The surface covered by this nanobody centred on a short loop of its target, a dihydroxyacetone kinase regulator from Lactobacillaceae. The loop presented a proline and a phenylalanine side by side, forming a hydrophobic patch between helices that carried charged residues.

Target sequence: MPTQTTKQILGQTLKTMMQTTSLDHITIDKLAEAAHINRNTFYYHFDDIHSLLDWVYQQDVIVALRRESSIDHWQEAYQLMLTYIATNRQFCQNTFRSLSRSALDDVLYHYAGEMVTGVVDSIDPFTPPLLREAIKNFYGHAIAAQVTQWLENDLQESQASMIHKASVMLDGTFAHIIKQGKKDRFYGDR

Starting nanobody sequence: ELQLVESGGGLVQAGGSLTVSCAASGRIKDYSYVGWSRQAPGKERELVAVISRSGRIPYADTVKGRFTISRDNAKNTLYLQMNSLKPEDTAMYYCAAMDAGPMNTVYWGQGTQVTVSG

Predicted complex (target, then binder):
């Protein structure tokens, strides 16, 4: 078994504390004490608890979501995102309700954007780069917002319903917008 | 900057075969996608066939079973073997590559004309 790094220890300690304590009430002193690491060691790795939280979400995206290299099946990628949220419900809801909510928003947008670019690439990988970026930005934020709304509503909608709704809204849509965007004087050029 | 030069286009009878080639100035195996698109007069450019870095080879439905894409990494050359050609295949055929960089730049060749008569 590989030895846990200091960052990994701090991250796991933070997640554990967040099961019972609001993120906004967790201090660096309490976190360092719980991790059995001195305060100066914390600051060697992170500027504040928000930067530690950013790192934790990014690690979780890498490890738990197992980035798909063949993202032709966006429903599977979306299912993995929804499963992550459900499995880590208390951690994500604690973040969502805190002053550090942007850490969660940012990782959701990043993952949703990767899903969208995977769909675009499956349709036409030679989509002009400015068009590709515009599609990613527009639809990536829409998908991320669906997930944050789900968090706000305490995950009441089933995961199957979330995926079905996205299928109705998105199936065929990307092919159409790629075709239309290629005709545009600004987005369709190279 | 990658340069792509197509060759091998020409006039061919319906039902015939033709191979077009694309010579690249760099290592095409390093690109996220390399492939062929085509554009008939008055129509939009459409994807024909592509090789992904992972090795997947999707084809347009209109050419499946008739066209075969391949590459020779040692010669940095991409090929499109076209069999059972139809007049509807008449188009300018363009070689393209998308780099793996953060901008996902797409490089295009100048095209080679394929005309199917009969």
């Amino acid at each position: 078994m590989p030895t846990q790094t200091t960052k990994q220890i701090l991250g796991q300690t933070l997640k554990t504390m967040m099961q019972t304590t609001s993120l906004d009430h967790i201090t660096i002193d309490k976190l360092a004490e719980a991790a059995h690491i001195n305060r100066n060691t914390f600051y060697y790795h992170f500027d504040d608890i928000h930067s530690l939280l950013d790192w934790v979400y990014q690690q979780d995206v890498i490890v738990a979501l197992r980035r798909e290299s063949s993202i032709d099946h966006w429903q599977e990628a979306y299912q993995l995102m929804l499963t992550y949220i459900a499995t880590n419900r208390q951690f994500c809801q604690n973040t969502f309700r805190s002053l550090s909510r942007s850490a969660l928003d940012d990782v959701l947008y990043h993952y949703a954007g990767e899903m969208v670019t995977g769909v675009v690439d499956s349709i036409d990988p030679f989509t002009p780069p400015l068009l590709r970026e515009a599609i990613k930005n527009f639809y990536g934020h829409a998908i991320a917002a669906q997930v944050t709304q789900w968090l706000e509503n305490d995950l009441q909608e089933s995961q199957a319903s979330m995926i079905h709704k996205a299928s109705v809204m998105l199936d065929g849509t990307f092919a159409h917008i790629i075709k239309q965007g290629k005709k545009d004087r600004f987005y369709g050029d190279r | 900057e990658l340069q792509l030069v197509e060759s091998g286009g020409g006039l061919v009878q319906a039902g015939g075969s033709l191979t077009v080639s694309c010579a690249a100035s760099g290592r095409i195996k390093d690109y996220s996608y390399v492939g062929w698109s085509r554009q008939a007069p008055g129509k939009e450019r459409e994807l024909v066939a592509v090789i992904s870095r992972s090795g997947r080879i999707p084809y347009a439905d209109t050419v499946k079973g008739r066209f075969t894409i391949s590459r020779d990494n040692a010669k940095n050359t991409l090929y499109l073997q076209m069999n059972s050609l139809k007049p509807e295949d008449t188009a300018m055929y363009y070689c393209a590559a998308m780099d793996a960089g953060p901008m996902n730049t797409v490089y295009w060749g100048q095209g080679t004309q394929v005309t199917v008569s009969g």

Residues are numbered sequentially along each chain, not by an antibody convention. In the starting complex, the binder's Tyr33, Leu47 and Val50 lay against the target's Pro125 and Phe126, and its Ala96, Val106 and Trp108 also met Phe126. Farther out, binder Glu44 and Arg56 formed salt bridges with target Lys183 and Asp72, respectively.

All structures, and all judgments of whether binding rose, fell or held, were computed rather than measured. Each mutant was made from the best design so far, called the parent, and compared with it.

## Val106→Thr

Val106, in the binder's CDR3, touched the target's Phe126 and Pro129. In simulations of the complex, the Val106→Thr mutant was predicted to bind less favorably than the parent, so valine stayed.

No reliable pose emerged for the mutant. Threonine has nearly the shape of valine but exchanges a methyl group for a hydroxyl, which suggests that the cost came from putting a polar group against two nonpolar rings.

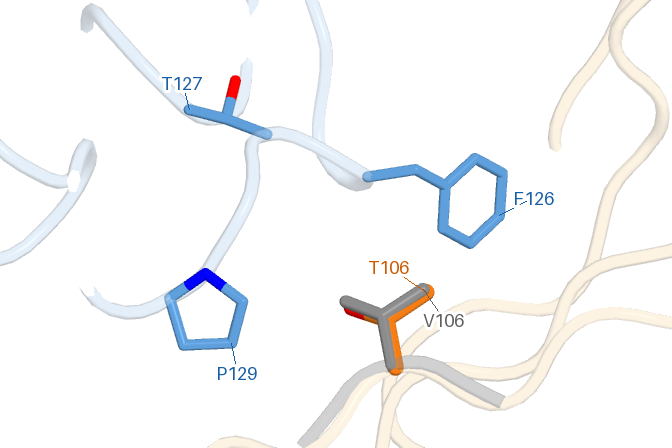
Val106→Thr laid onto the parent's pose, with the old side chain in gray, the new one in orange and the target's Phe126, Thr127 and Pro129 in blue. These views use one predicted model apiece and draw its polar contacts as dashes; some don't hold up in repeat predictions, and the text doesn't count them.

## Tyr33→Thr

In CDR1, Tyr33 rested against the target's Asp121, Pro125 and Phe126. The predicted effect of Tyr33→Thr was to reduce binding, and the replacement was dropped.

The mutant could not be placed on the target with confidence. A short, branched threonine probably could not cover the surface that the tyrosine ring had spanned.

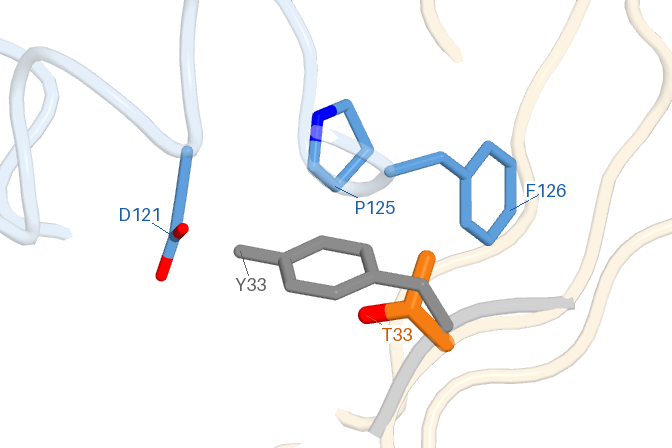
Tyr33→Thr superimposed on the parent's pose, beside target Asp121, Pro125 and Phe126.

## Pro58→Lys

Pro58, in CDR2, had no consistent contact with the target. Under Pro58→Lys, computed affinity went up, and this mutant became the parent.

Lys58 formed a hydrogen bond to the backbone of the target's Ser122, near the end of a helix. Backbone carbonyls at helix ends are often free to accept such a bond, and lysine carries a donor on a long, flexible arm. That contact plausibly explained the gain, although removing proline may also have relaxed the binder's backbone.

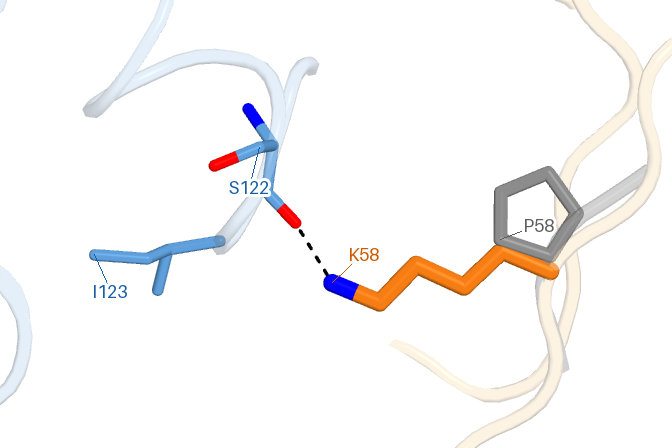
Pro58→Lys beside the target's Ser122 and Ile123.

## Tyr33→Phe

In the new parent, Tyr33 lay on the target's Pro125 and Phe126. For the Tyr33→Phe mutant, which lacked only the hydroxyl, modelled binding persisted essentially unchanged. The parent kept its tyrosine.

Phe33 touched both of those residues and target Asp121, while elsewhere binder Glu44 lost its packing against target Lys183. The ring therefore seemed to do the useful work, with little help from the hydroxyl.

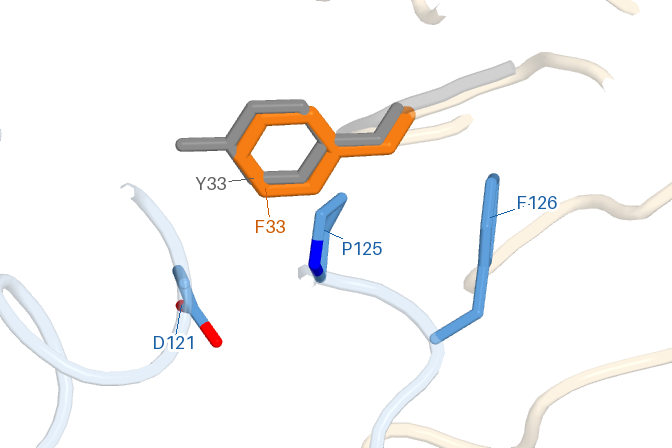
Tyr33→Phe with the target's Asp121, Pro125 and Phe126.

## Tyr33→Ile

Tyr33→Ile exchanged the ring that covered target Pro125 and Phe126 for a branched aliphatic side chain. The mutant was predicted to bind far less favorably than the parent and was set aside.

Its position on the target was uncertain. Hydrophobicity alone was apparently insufficient here, perhaps because isoleucine is bulky near the backbone and offers no flat face to the target's proline.

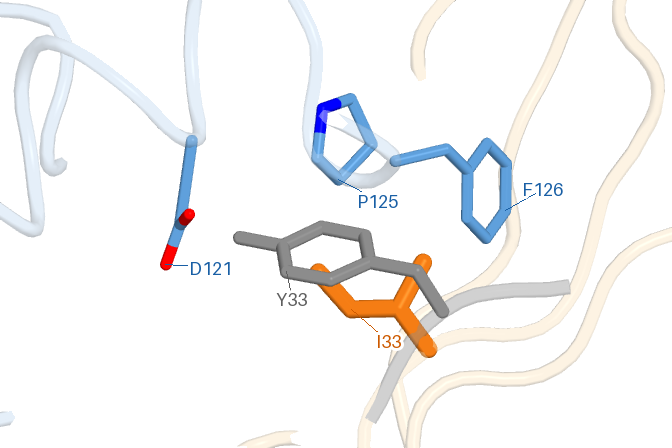
Tyr33→Ile near target residues Asp121, Pro125 and Phe126.

## Lys58→Tyr

Lys58→Tyr replaced the CDR2 residue that hydrogen-bonded to the backbone of target Ser122. What this did to predicted binding was to weaken it, so lysine remained.

Tyr58 made no lasting contact with the target. Tyrosine can also donate a hydrogen bond, but its rigid ring probably could not bring the hydroxyl to where the lysine's amino group had been.

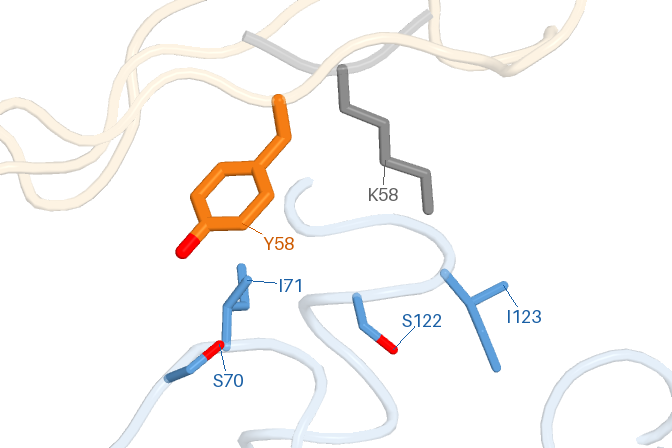
Lys58→Tyr with the target's Ser70, Ile71, Ser122 and Ile123.

## Lys58→Phe

Lys58→Phe put a wholly nonpolar side chain in place of the binder's link to target Ser122. Under this replacement, computed affinity fell steeply, and the parent was retained.

No dependable pose was obtained. Phenylalanine cannot supply lysine's hydrogen bond, which likely accounted for part of the loss, but the contacts did not explain why the drop was larger than with tyrosine.

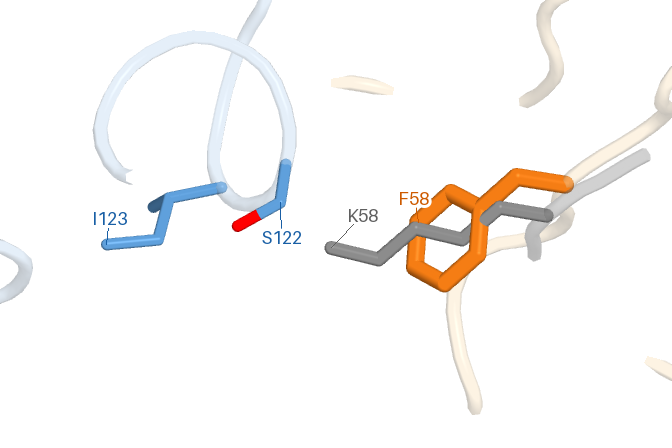
Lys58→Phe next to target Ser122 and Ile123.

## Gly35→Asp

Gly35, in CDR1, only grazed the target's Phe126. For the Gly35→Asp mutant, binding was predicted to deteriorate sharply, and glycine stayed.

The modelling did not settle on a bound arrangement. Glycine can matter for the room it leaves, and aspartate would probably have both crowded target Phe126 and pushed a charge into nonpolar surroundings.

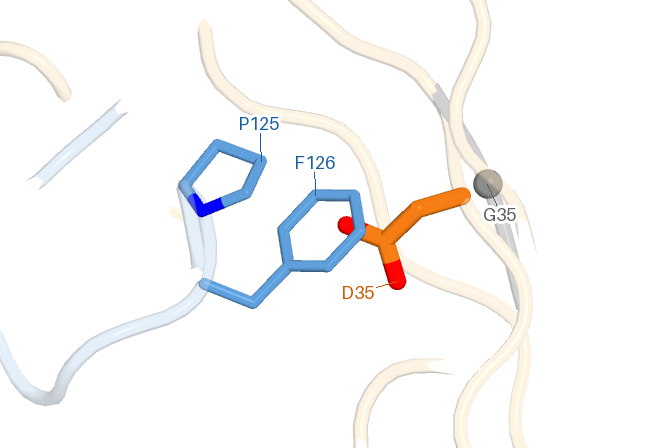
Gly35→Asp laid onto the parent's pose, with target Pro125 and Phe126.

## Lys58→Val

Lys58→Val shortened the binder side chain that reached the backbone of target Ser122. In the simulated complex, this mutant was predicted to bind less favorably than the parent, and it was not carried forward.

Val58 had no persistent partner on the target. With a small nonpolar residue and two aromatic ones all falling short, lysine's advantage seemed to lie in its own reach and chemistry more than in the mere absence of proline.

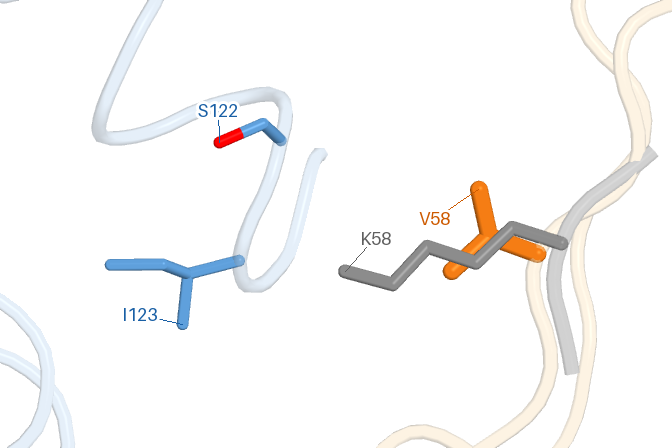
Lys58→Val alongside the target's Ser122 and Ile123.

## Ala96→Leu

Ala96, at the base of CDR3, sat against the target's Phe126. The computed effect of Ala96→Leu was a large reduction in binding, so alanine was kept.

The mutant yielded no trustworthy pose. A larger hydrophobic residue can help where there is a cavity to fill, but alanine already reached the target's ring, and leucine probably took up space that the ring needed.

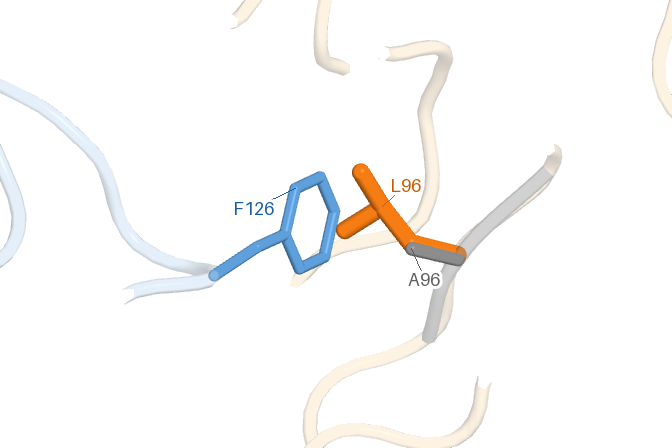
Ala96→Leu overlaid on the parent's pose, with target Phe126.

## Tyr33→Met

Tyr33→Met put a flexible, sulfur-containing chain where the binder's ring met target Pro125 and Phe126. With this replacement, predicted affinity went down, and tyrosine again remained.

The new contacts could not be assigned with confidence. Methionine might adapt to the surface better than isoleucine, in keeping with its smaller penalty, but it seemed unable to stand in for a flat ring.

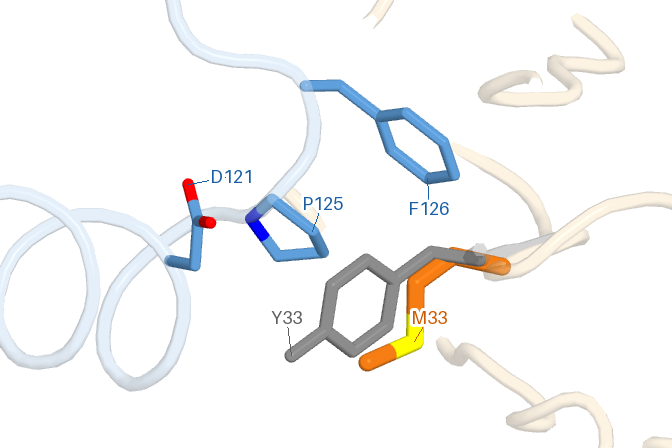
Tyr33→Met with target Asp121, Pro125 and Phe126.

## Gly35→Ile

Gly35→Ile added a bulky, uncharged side chain where the binder had just brushed target Phe126. For this mutant, modelled binding deteriorated greatly, leaving the parent in place.

Again there was no convincing pose. Because a hydrophobic residue and a charged one both fared so poorly, lack of space was the simplest explanation for the two results.

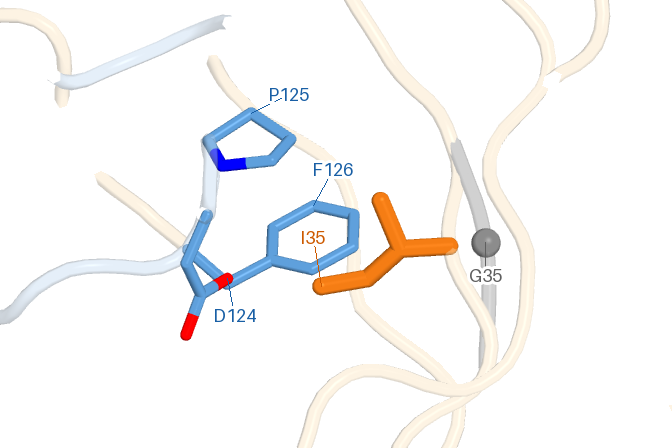
Gly35→Ile placed on the parent's pose, with target Asp124, Pro125 and Phe126.

## Tyr33→His

Tyr33→His substituted a smaller, more polar ring for the one lying on target Pro125 and Phe126. In simulations, the mutant was predicted to bind about as favorably as the parent, which was retained.

His33 preserved both contacts, and binder Met98 gained packing against target Pro125. Histidine and phenylalanine differ in polarity but are both flat and aromatic, so ring shape seemed to be what this position required. Aromatic faces commonly pack well against proline.

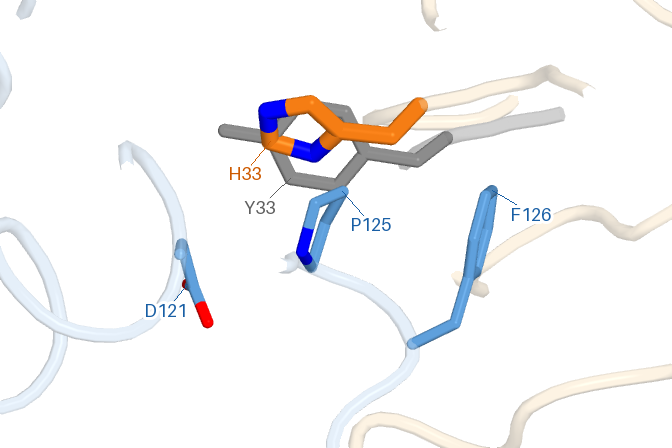
Tyr33→His beside the target's Asp121, Pro125 and Phe126.

## Met98→Ala

Despite its length, Met98 in CDR3 made only glancing contact with the target's Asp121, Pro125 and Phe126. What Met98→Ala did to predicted binding was to improve it, and the mutant, still carrying Lys58, became the parent.

Ala98 settled against target Phe126, while the binder's Asn104 and Val106 both gained packing with target Pro129. Removing a poorly fitted side chain may have let CDR3 sit more closely on the target.

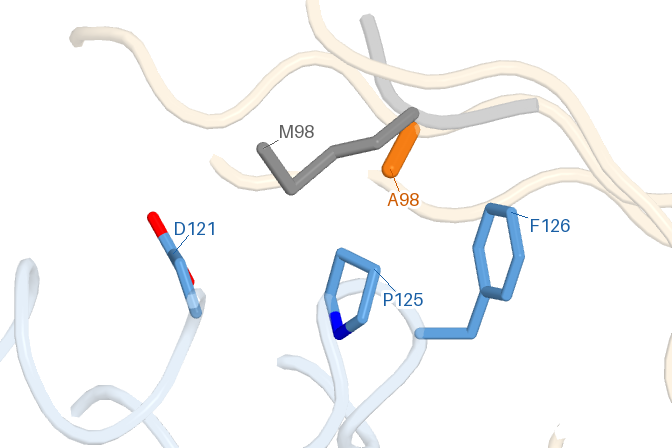
Met98→Ala with target residues Asp121, Pro125 and Phe126.

## Ala98→Arg

Ala98→Arg placed a long, positively charged side chain where the binder's alanine touched target Phe126. Under this replacement, computed affinity rose, and the mutant became the parent.

Arg98 kept the contact with Phe126 and added a salt bridge to target Asp121 and a hydrogen bond to the backbone of target Pro125. It also came close to the like charge of target Arg132, and the binder's Tyr33 and Asn104 lost their packing against target Asp121 and Pro129, respectively. The new polar bonds apparently outweighed those costs. Methionine could offer neither bond, which may explain why one long side chain ranked below alanine and the other above it.

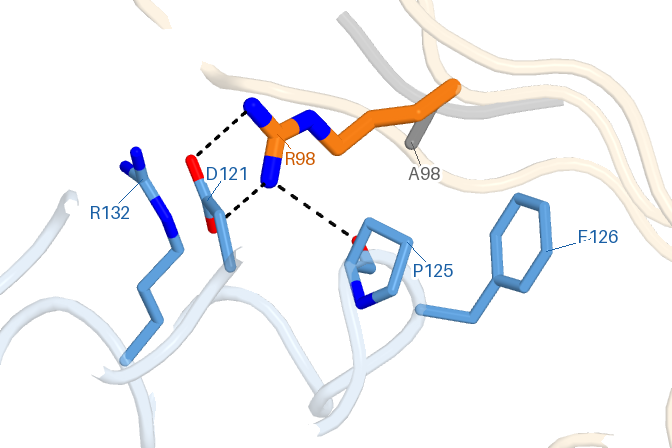
Ala98→Arg among the target's Asp121, Pro125, Phe126 and Arg132.

## The final design and what the target favored

The best design overall had this sequence: ELQLVESGGGLVQAGGSLTVSCAASGRIKDYSYVGWSRQAPGKERELVAVISRSGRIKYADTVKGRFTISRDNAKNTLYLQMNSLKPEDTAMYYCAARDAGPMNTVYWGQGTQVTVSG

It differed from the start by Pro58→Lys and Met98→Arg and was predicted to bind far more favorably, although its interface was modelled with only moderate confidence.

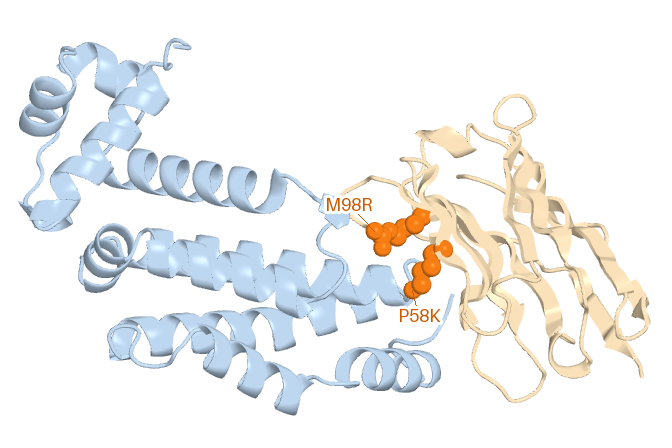
The whole final complex, with the target in pale blue, the binder in pale orange and the binder's changed side chains, Lys58 and Arg98, as orange spheres.

The predictions favored a binder that enclosed the target's Pro125 and Phe126 in a snug, largely nonpolar pocket. That meant an aromatic ring at binder position 33, where tyrosine, phenylalanine and histidine served about equally, the small Gly35 and Ala96, and a nonpolar valine at 106. The binder's Leu47, Val50 and Trp108 completed the lining, and its Glu44 and Arg56 paired with target Lys179 and Asp72 in the final model, though none of these was tested by replacement.

Around that core, the predictions favored long, positively charged hydrogen-bond donors: lysine at 58 to reach the backbone of target Ser122, and arginine at 98 to engage target Asp121 and the backbone of Pro125. They disfavored nonaromatic residues at binder position 33, a hydroxyl at 106, aromatic or short nonpolar residues at 58, and added bulk at 35 or 96, where the target's Phe126 appeared to need the room.